Designing a Minibinder Against a CPBP Family Endopeptidase

The binder covered a largely helical, hydrophobic surface, rich in aliphatic and aromatic side chains, on a CPBP family intramembrane glutamic endopeptidase from Leuconostoc lactis.

Target sequence: MMYVFSVLLGGSGNSVLWQSKIYFYAFLPTAIVVGPIYEEVIFRHYIIRGFKLEWVGVIVSSILFSILHTSNDIISYLVYFIEALILYWVYKSSKNIVNSILVHGIMNSLVILCNI

The starting binder had 94 residues and three helices: PSAEEEIMEGLQAALDAFKELIEVDDSDDDAPKIELRLAMRIYKAERDILKALEKIVEEESEEAKEILSEQKKKLDFMEAFINLAVEIVRRWEQ

Backbone model:
Amino acid sequence: MMYVFSVLLGGSGNSVLWQSKIYFYAFLPTAIVVGPIYEEVIFRHYIIRGFKLEWVGVIVSSILFSILHTSNDIISYLVYFIEALILYWVYKSSKNIVNSILVHGIMNSLVILCNI
Amino acid sequence: PSAEEEIMEGLQAALDAFKELIEVDDSDDDAPKIELRLAMRIYKAERDILKALEKIVEEESEEAKEILSEQKKKLDFMEAFINLAVEIVRRWEQ
Repeated sequence: MMYVFSVLLGGSGNSVLWQSKIYFYAFLPTAIVVGPIYEEVIFRHYIIRGFKLEWVGVIVSSILFSILHTSNDIISYLVYFIEALILYWVYKSSKNIVNSILVHGIMNSLVILCNI
Repeated sequence: PSAEEEIMEGLQAALDAFKELIEVDDSDDDAPKIELRLAMRIYKAERDILKALEKIVEEESEEAKEILSEQKKKLDFMEAFINLAVEIVRRWEQ
């Protein structure tokens, strides 16, 4: 997921990626479905709960989420940080991790579609 | 089994674990532990899919090989976060 976002955000769309057997059958489903599931459980559920002050946990978790998903682009870093805050808000307001997983998957899908 | 069959099995295993995750009752005192266990199954399914992809990547472009390599780095990095989550749950259970 981190590499795909880096390529999509930093460059033009790449039609070769859409034609690749490895990209279509495996990477796309893992980026949209599989990845968001365990990422949301880890970042929204568990890392935040490691801190006494929930808001400190939110900030730390959001920073780590950004670091996991970007390499060296400050704009991408801010985008992922804001995404993490949105996902936390979805999780907290609904009290349902499934909702944040769905929003995460939708966001990944939109990023992929916008960079075709 | 073929690499394609292994990929489909991994995707099915991830979807099965996700179906169980949807059914978890968040009011259950054990919900966080159950959710972590299901998330670990889903992470393992993604790693198994990655291993299956390695079997066919030699026939793909250098771009496809690079994508797979970066995904392996992400999964290795994510393992550290999973270990942290396991430690947090362990402390909750003392």

All structures and binding outcomes here were predictions from a modelled interface, not measurements. Each round mutated the binder and compared the result with the template, the best design up to that point.

In round 1, Glu4 to Ile in helix 1 gave a predicted affinity that was conserved. The glutamate had formed a salt bridge with the target's Lys21, whereas isoleucine found no stable partner. That charge pair seemed dispensable, and the template stayed.

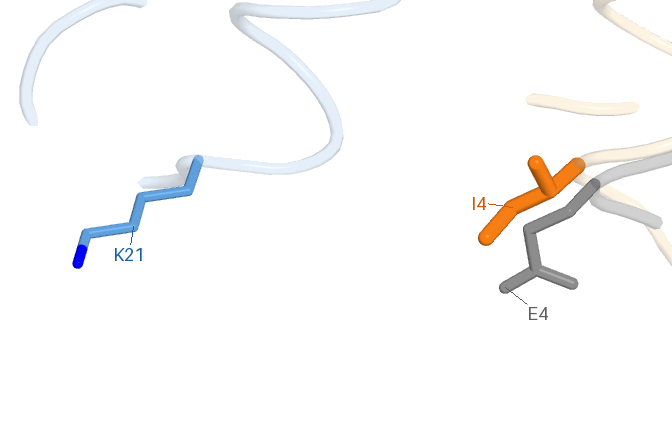
Glu4 to Ile near the target's Lys21, with the old side chain gray, the new one orange and target residues blue. In every panel, a dashed line is a polar contact in that particular model; only those that persist from model to model count as bonds in the text.

Where Ile49 to Val was made in round 2, predicted affinity was preserved. Shortening this helix 2 side chain removed its contact with the target's Thr30, apparently at little cost. The template was unchanged.

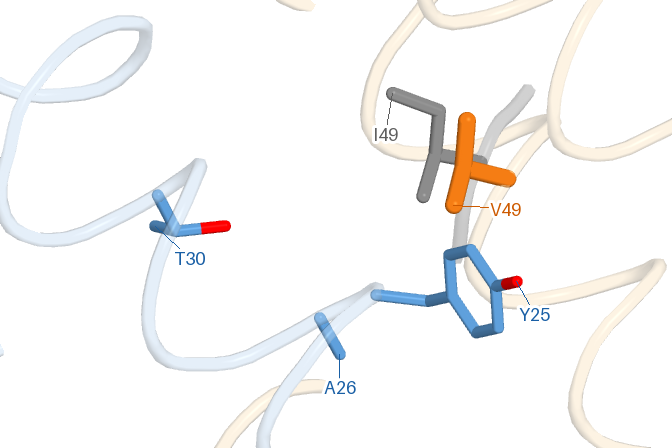
Ile49 to Val beside the target's Tyr25, Ala26 and Thr30.

In round 3, the variant with Glu60 to Tyr, Leu75 to Ile and Ala85 to Gly was predicted to lose affinity and was dropped. No reliable complex emerged. Glu60, in a loop, and Leu75, in helix 3, had only grazed the target, but Ala85 had rested against its Tyr46. Glycine may have removed that contact and loosened helix 3.

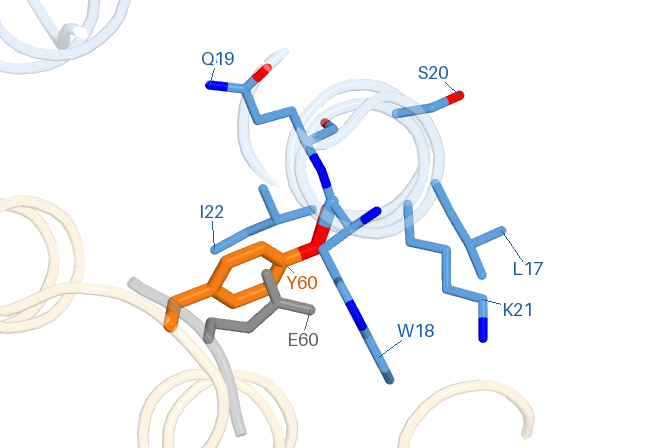
Glu60 to Tyr near target residues Leu17 through Ile22.

Introducing Glu35 to Tyr, Ile67 to Ala and Gln71 to His in round 4 raised predicted binding. In helix 2, a hydrogen bond to the target's His45 gave way to tyrosine packing against its His45, Tyr46 and Ile97. In helix 3, Ala67 kept the target's Leu17 and exchanged Phe27 for Tyr23, while His71 added Phe5 to an existing Phe27 contact. Rings plausibly suited these aromatic patches, though no single mutation could be credited. This became the template.

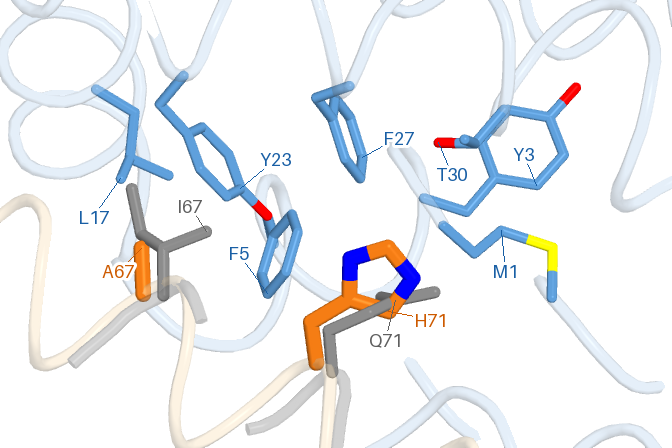
Ile67 to Ala and Gln71 to His among the target's Phe5, Leu17, Tyr23 and Phe27.

In round 5, Ile7 to Phe in helix 1 gave an essentially unchanged predicted affinity. Both side chains met the target's Ala26, so the larger ring found no new partner. It was not retained.

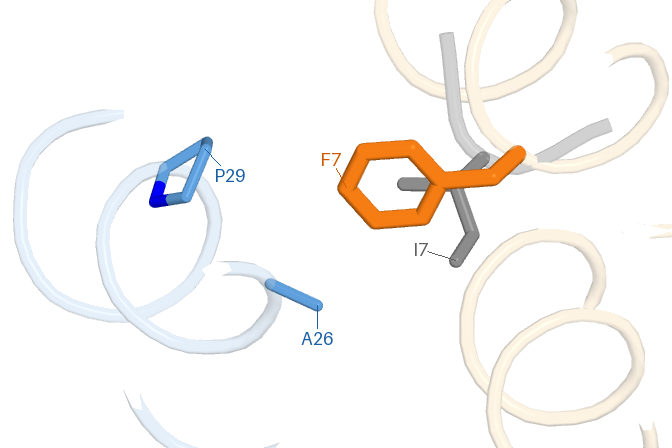
Ile7 to Phe beside the target's Ala26 and Pro29.

With Tyr35 to Ser, Ala67 to Ile and Ile88 to Leu in round 6, predicted affinity slipped. Serine barely reached the target patch that tyrosine had covered. Ile67 exchanged the target's Tyr23 for Val7, and Leu88, in helix 3, still met its Gly50. Losing the ring was a plausible but unisolated cause, and the template stood.

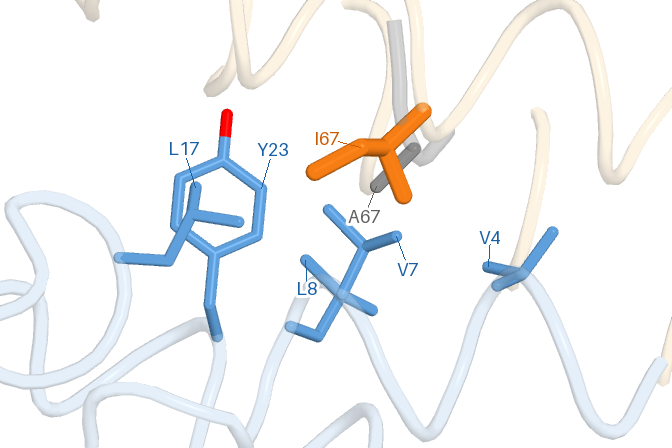
Ala67 to Ile near the target's Val7, Leu17 and Tyr23.

Round 7's variant, Pro32 to Phe, Lys33 to Phe and Trp92 to Glu, lost predicted affinity and was discarded. Its placement was uncertain. In helix 2, Pro32 had made a backbone hydrogen bond to the target's Tyr46, which Lys33 only brushed. Trp92, in helix 3, had lain against the target's Tyr46 and Arg49 and hydrogen-bonded to the latter's backbone. Glutamate probably could not replace that broad ring.

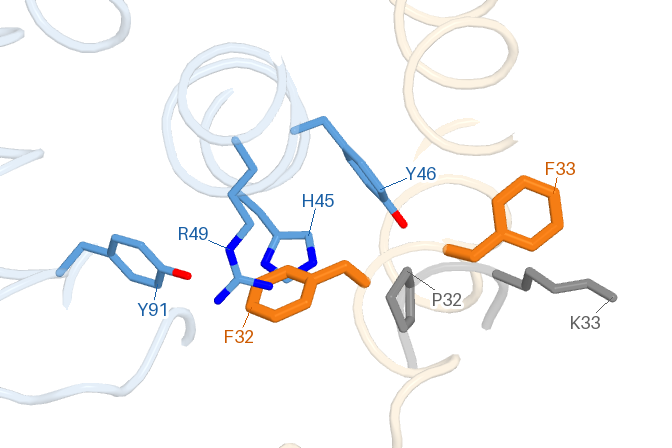
Pro32 to Phe and Lys33 to Phe, laid onto the template's pose, near the target's His45, Tyr46 and Arg49.

Introducing Leu36 to Phe, Glu46 to Arg and Leu53 to Ile in round 8 sharply lowered predicted binding, and the template stayed. No dependable pose remained. All three sat in helix 2, where Leu36 had met the target's Tyr46, Glu46 had hydrogen-bonded to its Tyr38, and Leu53 had touched its Ile22, Tyr23 and Ala26. Added bulk, reversed charge or altered branching could each have disturbed the fit.

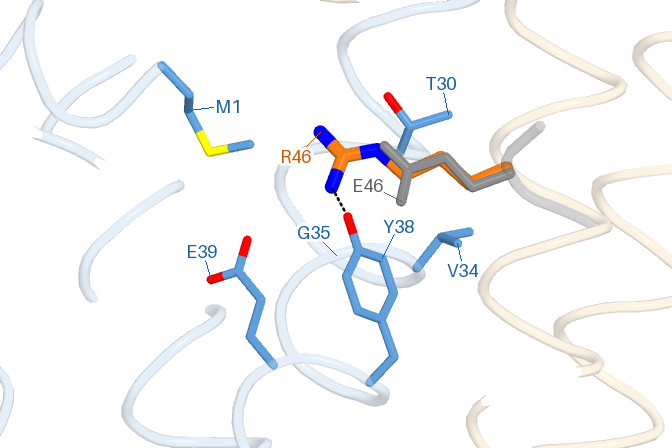
Glu46 to Arg near the target's Thr30, Val34, Tyr38 and Glu39.

In round 9, Ile42 to Tyr, Ile56 to Trp and Glu70 to Tyr gave a compromised predicted affinity and were set aside. The model could not place this variant confidently. In helix 2, Ile42 had fitted against the target's Val34, Ile37 and Tyr38, and Ile56 against its Ile22, while Glu70 in helix 3 had no stable partner. Large rings may have crowded the helix 2 sites.

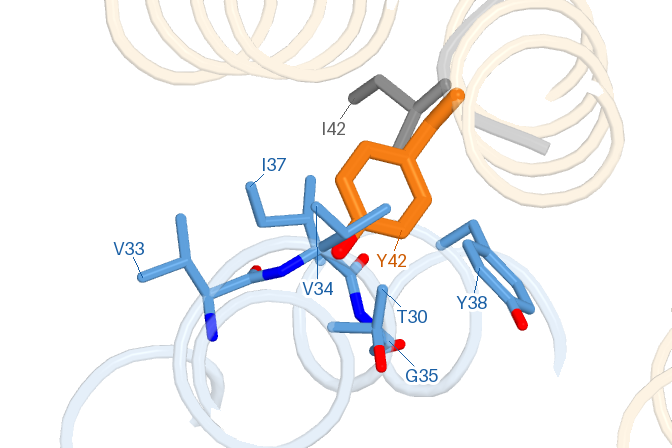
Ile42 to Tyr, laid onto the template's pose, beside the target's Val34, Ile37 and Tyr38.

Where Ile56 to Arg was made in round 10, predicted affinity held. Arginine only skimmed the target's Ile22, suggesting that close packing there was not essential. The template kept isoleucine.

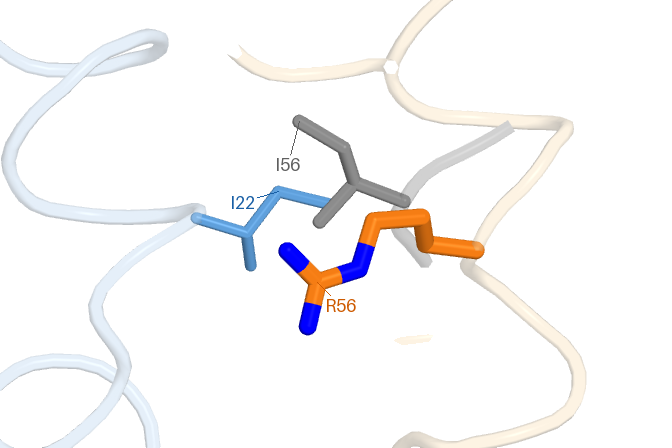
Ile56 to Arg beside the target's Ile22.

In round 11, the variant with Glu46 to Met, Ile82 to Leu and Leu84 to Asn was predicted to lose affinity and was not kept. Methionine still touched the target's Val34 and Tyr38 but lost Thr30 and the hydrogen bond. In helix 3, Leu82 gave up the target's Ile42, and Asn84 its Ile47. Any of these losses could have mattered.

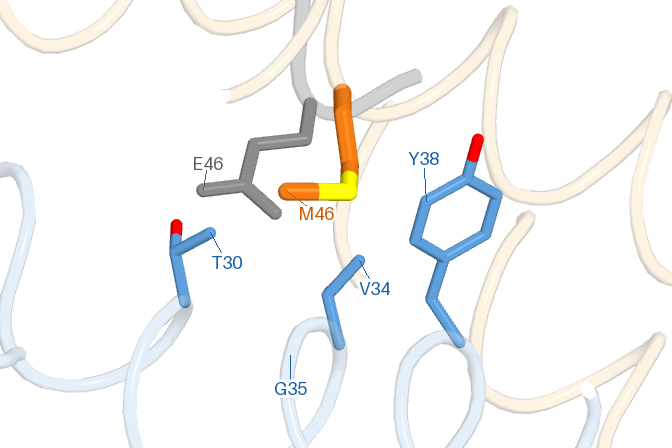
Glu46 to Met near the target's Thr30, Val34 and Tyr38.

Introducing Leu84 to Ser alone in round 12 lowered predicted binding, so leucine stayed. The small polar serine lost the target's Ile47, and nearby binder residues Met78 and Ile88 also lost contacts. This position appeared to need a sizeable nonpolar side chain, consistent with the asparagine variant.

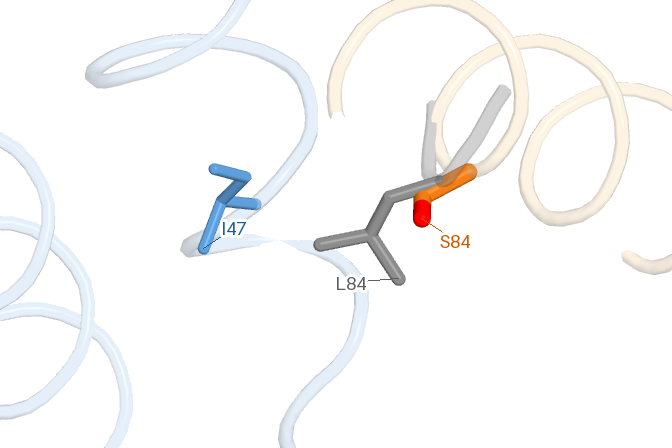
Leu84 to Ser beside the target's Ile47.

In round 13, Ile82 to Trp, Leu84 to Ser and Ile88 to Met reduced predicted affinity and were dropped. The original helix 3 residues had met the target's Ile42, Ile47 and Gly50, respectively, but the variant had no trustworthy pose. Ser84 was already unfavorable alone, so the effects of the other two remained unclear.

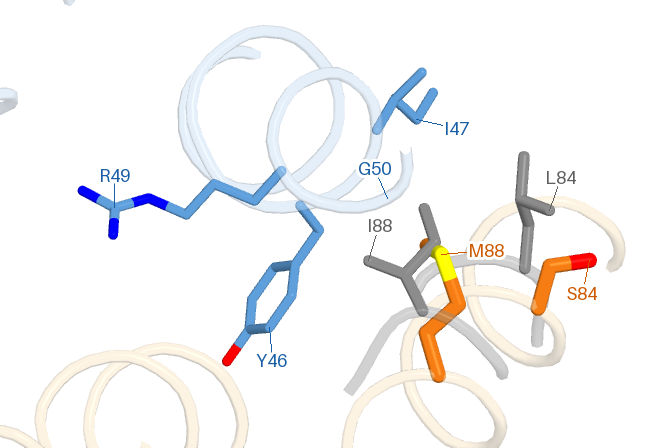
Ile88 to Met and Leu84 to Ser near the target's Tyr46, Ile47, Arg49 and Gly50.

With Tyr35 to Thr, Ala39 to Leu and Glu70 to Asn in round 14, predicted affinity fell steeply, and the template stood. No convincing complex formed in the model. Threonine removed the ring at binder position 35, and leucine may have overfilled the space where Ala39, in helix 2, met the target's Tyr38 and Val41. Glu70 had no lasting contact to lose.

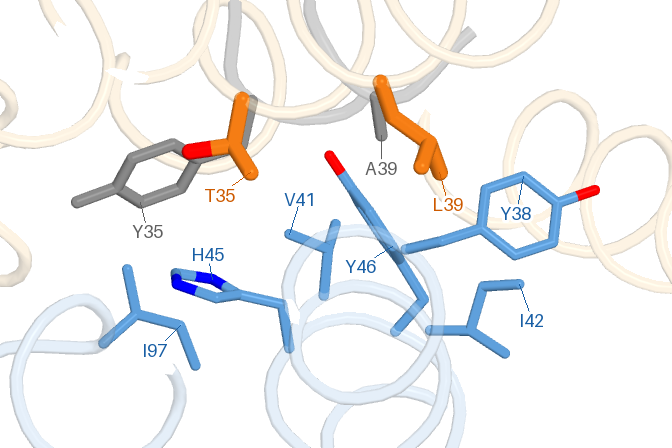
Tyr35 to Thr and Ala39 to Leu near the target's Tyr38, Val41, His45 and Tyr46.

Round 15's Glu46 to Asp variant was predicted to gain affinity and became the template. Aspartate gave up the target's Thr30 but kept its Val34 and Tyr38, including the hydrogen bond to Tyr38. The shorter acid may have held that bond with less strain, although the contacts alone did not explain the gain.

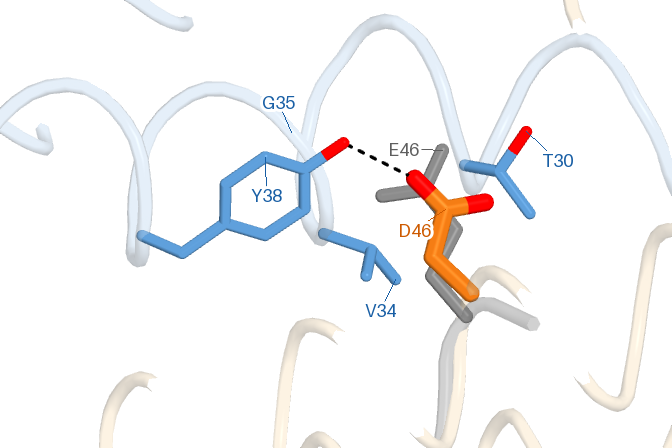
Glu46 to Asp near the target's Thr30, Val34 and Tyr38.

Introducing Glu4 to Arg in round 16 left predicted binding intact. By now Glu4 only brushed the target's Ile22, and arginine made no lasting contact. As in round 1, the position seemed indifferent, and the template was unchanged.

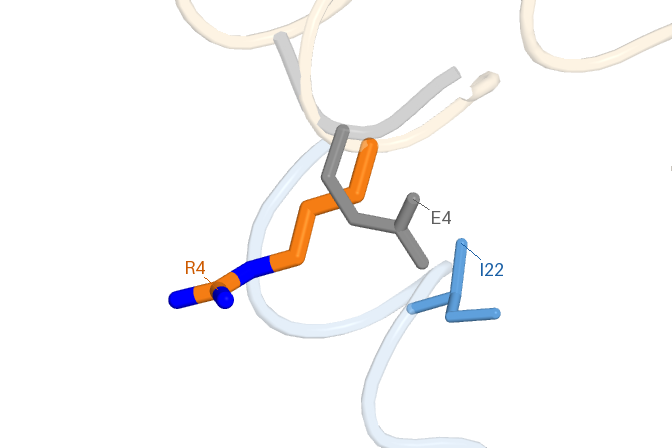
Glu4 to Arg near the target's Ile22.

In round 17, Ile42 to Thr, Ile56 to Leu and Phe81 to Glu gave an improved predicted affinity and were carried forward. Thr42 kept the target's Val34 and Ile37 and added Tyr38, while Leu56 kept its Ile22. In helix 3, Glu81 retained the target's Phe43 but lost Leu64 and Leu68. The compact threonine may have fitted better, but nothing isolated it, and the contacts showed no advantage for an acid on that greasy patch.

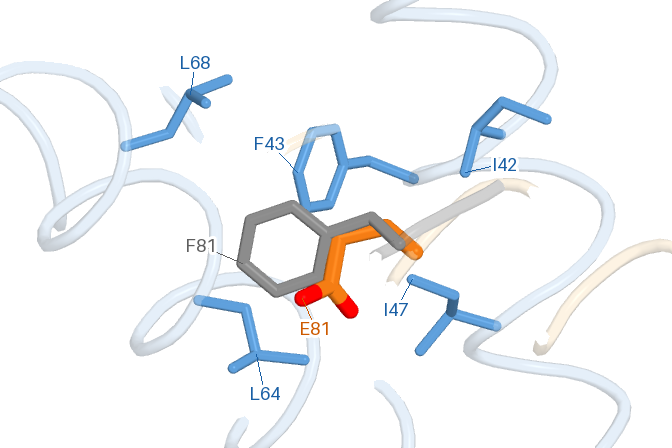
Phe81 to Glu near the target's Phe43, Leu64 and Leu68.

Where Phe77 to Leu was made in round 18, predicted affinity climbed, and the mutation was kept. This helix 3 residue released the target's Leu64 but still met its Ile67 and Leu68. Further along, the binder's Ala85 and Ile88 gained the target's Ile47 and Phe51, respectively, although backbone hydrogen bonds from helix 2 to the target's Tyr46 disappeared. The smaller side chain perhaps let helix 3 settle differently.

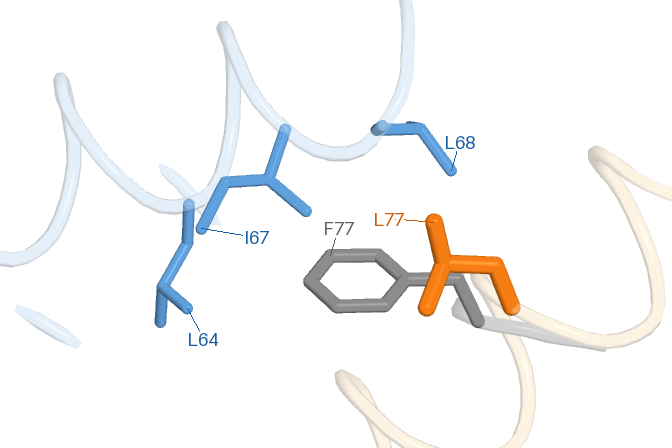
Phe77 to Leu beside the target's Leu64, Ile67 and Leu68.

That design was the best overall, with a confidently modelled interface and far better predicted binding than the start. It combined the mutations of rounds 4, 15, 17 and 18.

Final sequence: PSAEEEIMEGLQAALDAFKELIEVDDSDDDAPKIYLRLAMRTYKADRDILKALEKLVEEESEEAKEALSEHKKKLDLMEAEINLAVEIVRRWEQ

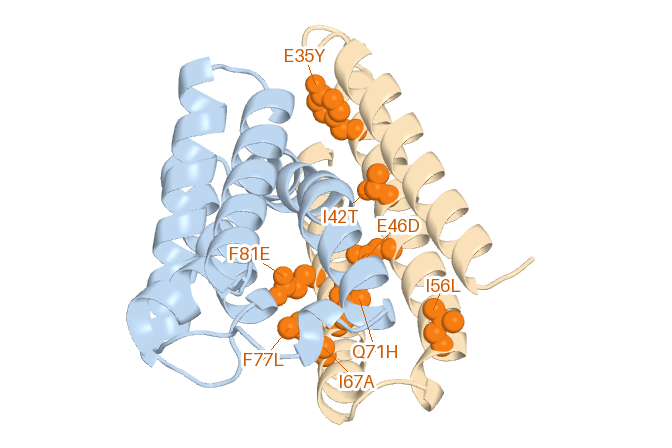
The final complex, with the target pale blue, the binder pale orange and side chains that differ from the start as orange spheres.

The predictions favored close, mostly nonpolar packing with a few polar anchors. In helix 2, they favored a short acid at binder position 46 bonding to the target's Tyr38, and leucine at 77 and 84 in helix 3, near the target's Leu64 to Leu68 stretch. Evidence from combined mutations also pointed to an aromatic ring at binder position 35 against the target's His45 and Ile97, and compact residues at 39 and 42 beside its Tyr38.

The final interface further relied on the binder's Phe18, Met78 and Trp92 for packing and its Lys74 for a salt bridge to the target's Glu39, though none was tested alone. Binder positions 4, 7, 49 and 56 tolerated the single changes tried. The predictions argued against a small polar residue at 84 and, less conclusively, against losing the ring at 35 or adding bulk along the middle of helix 2.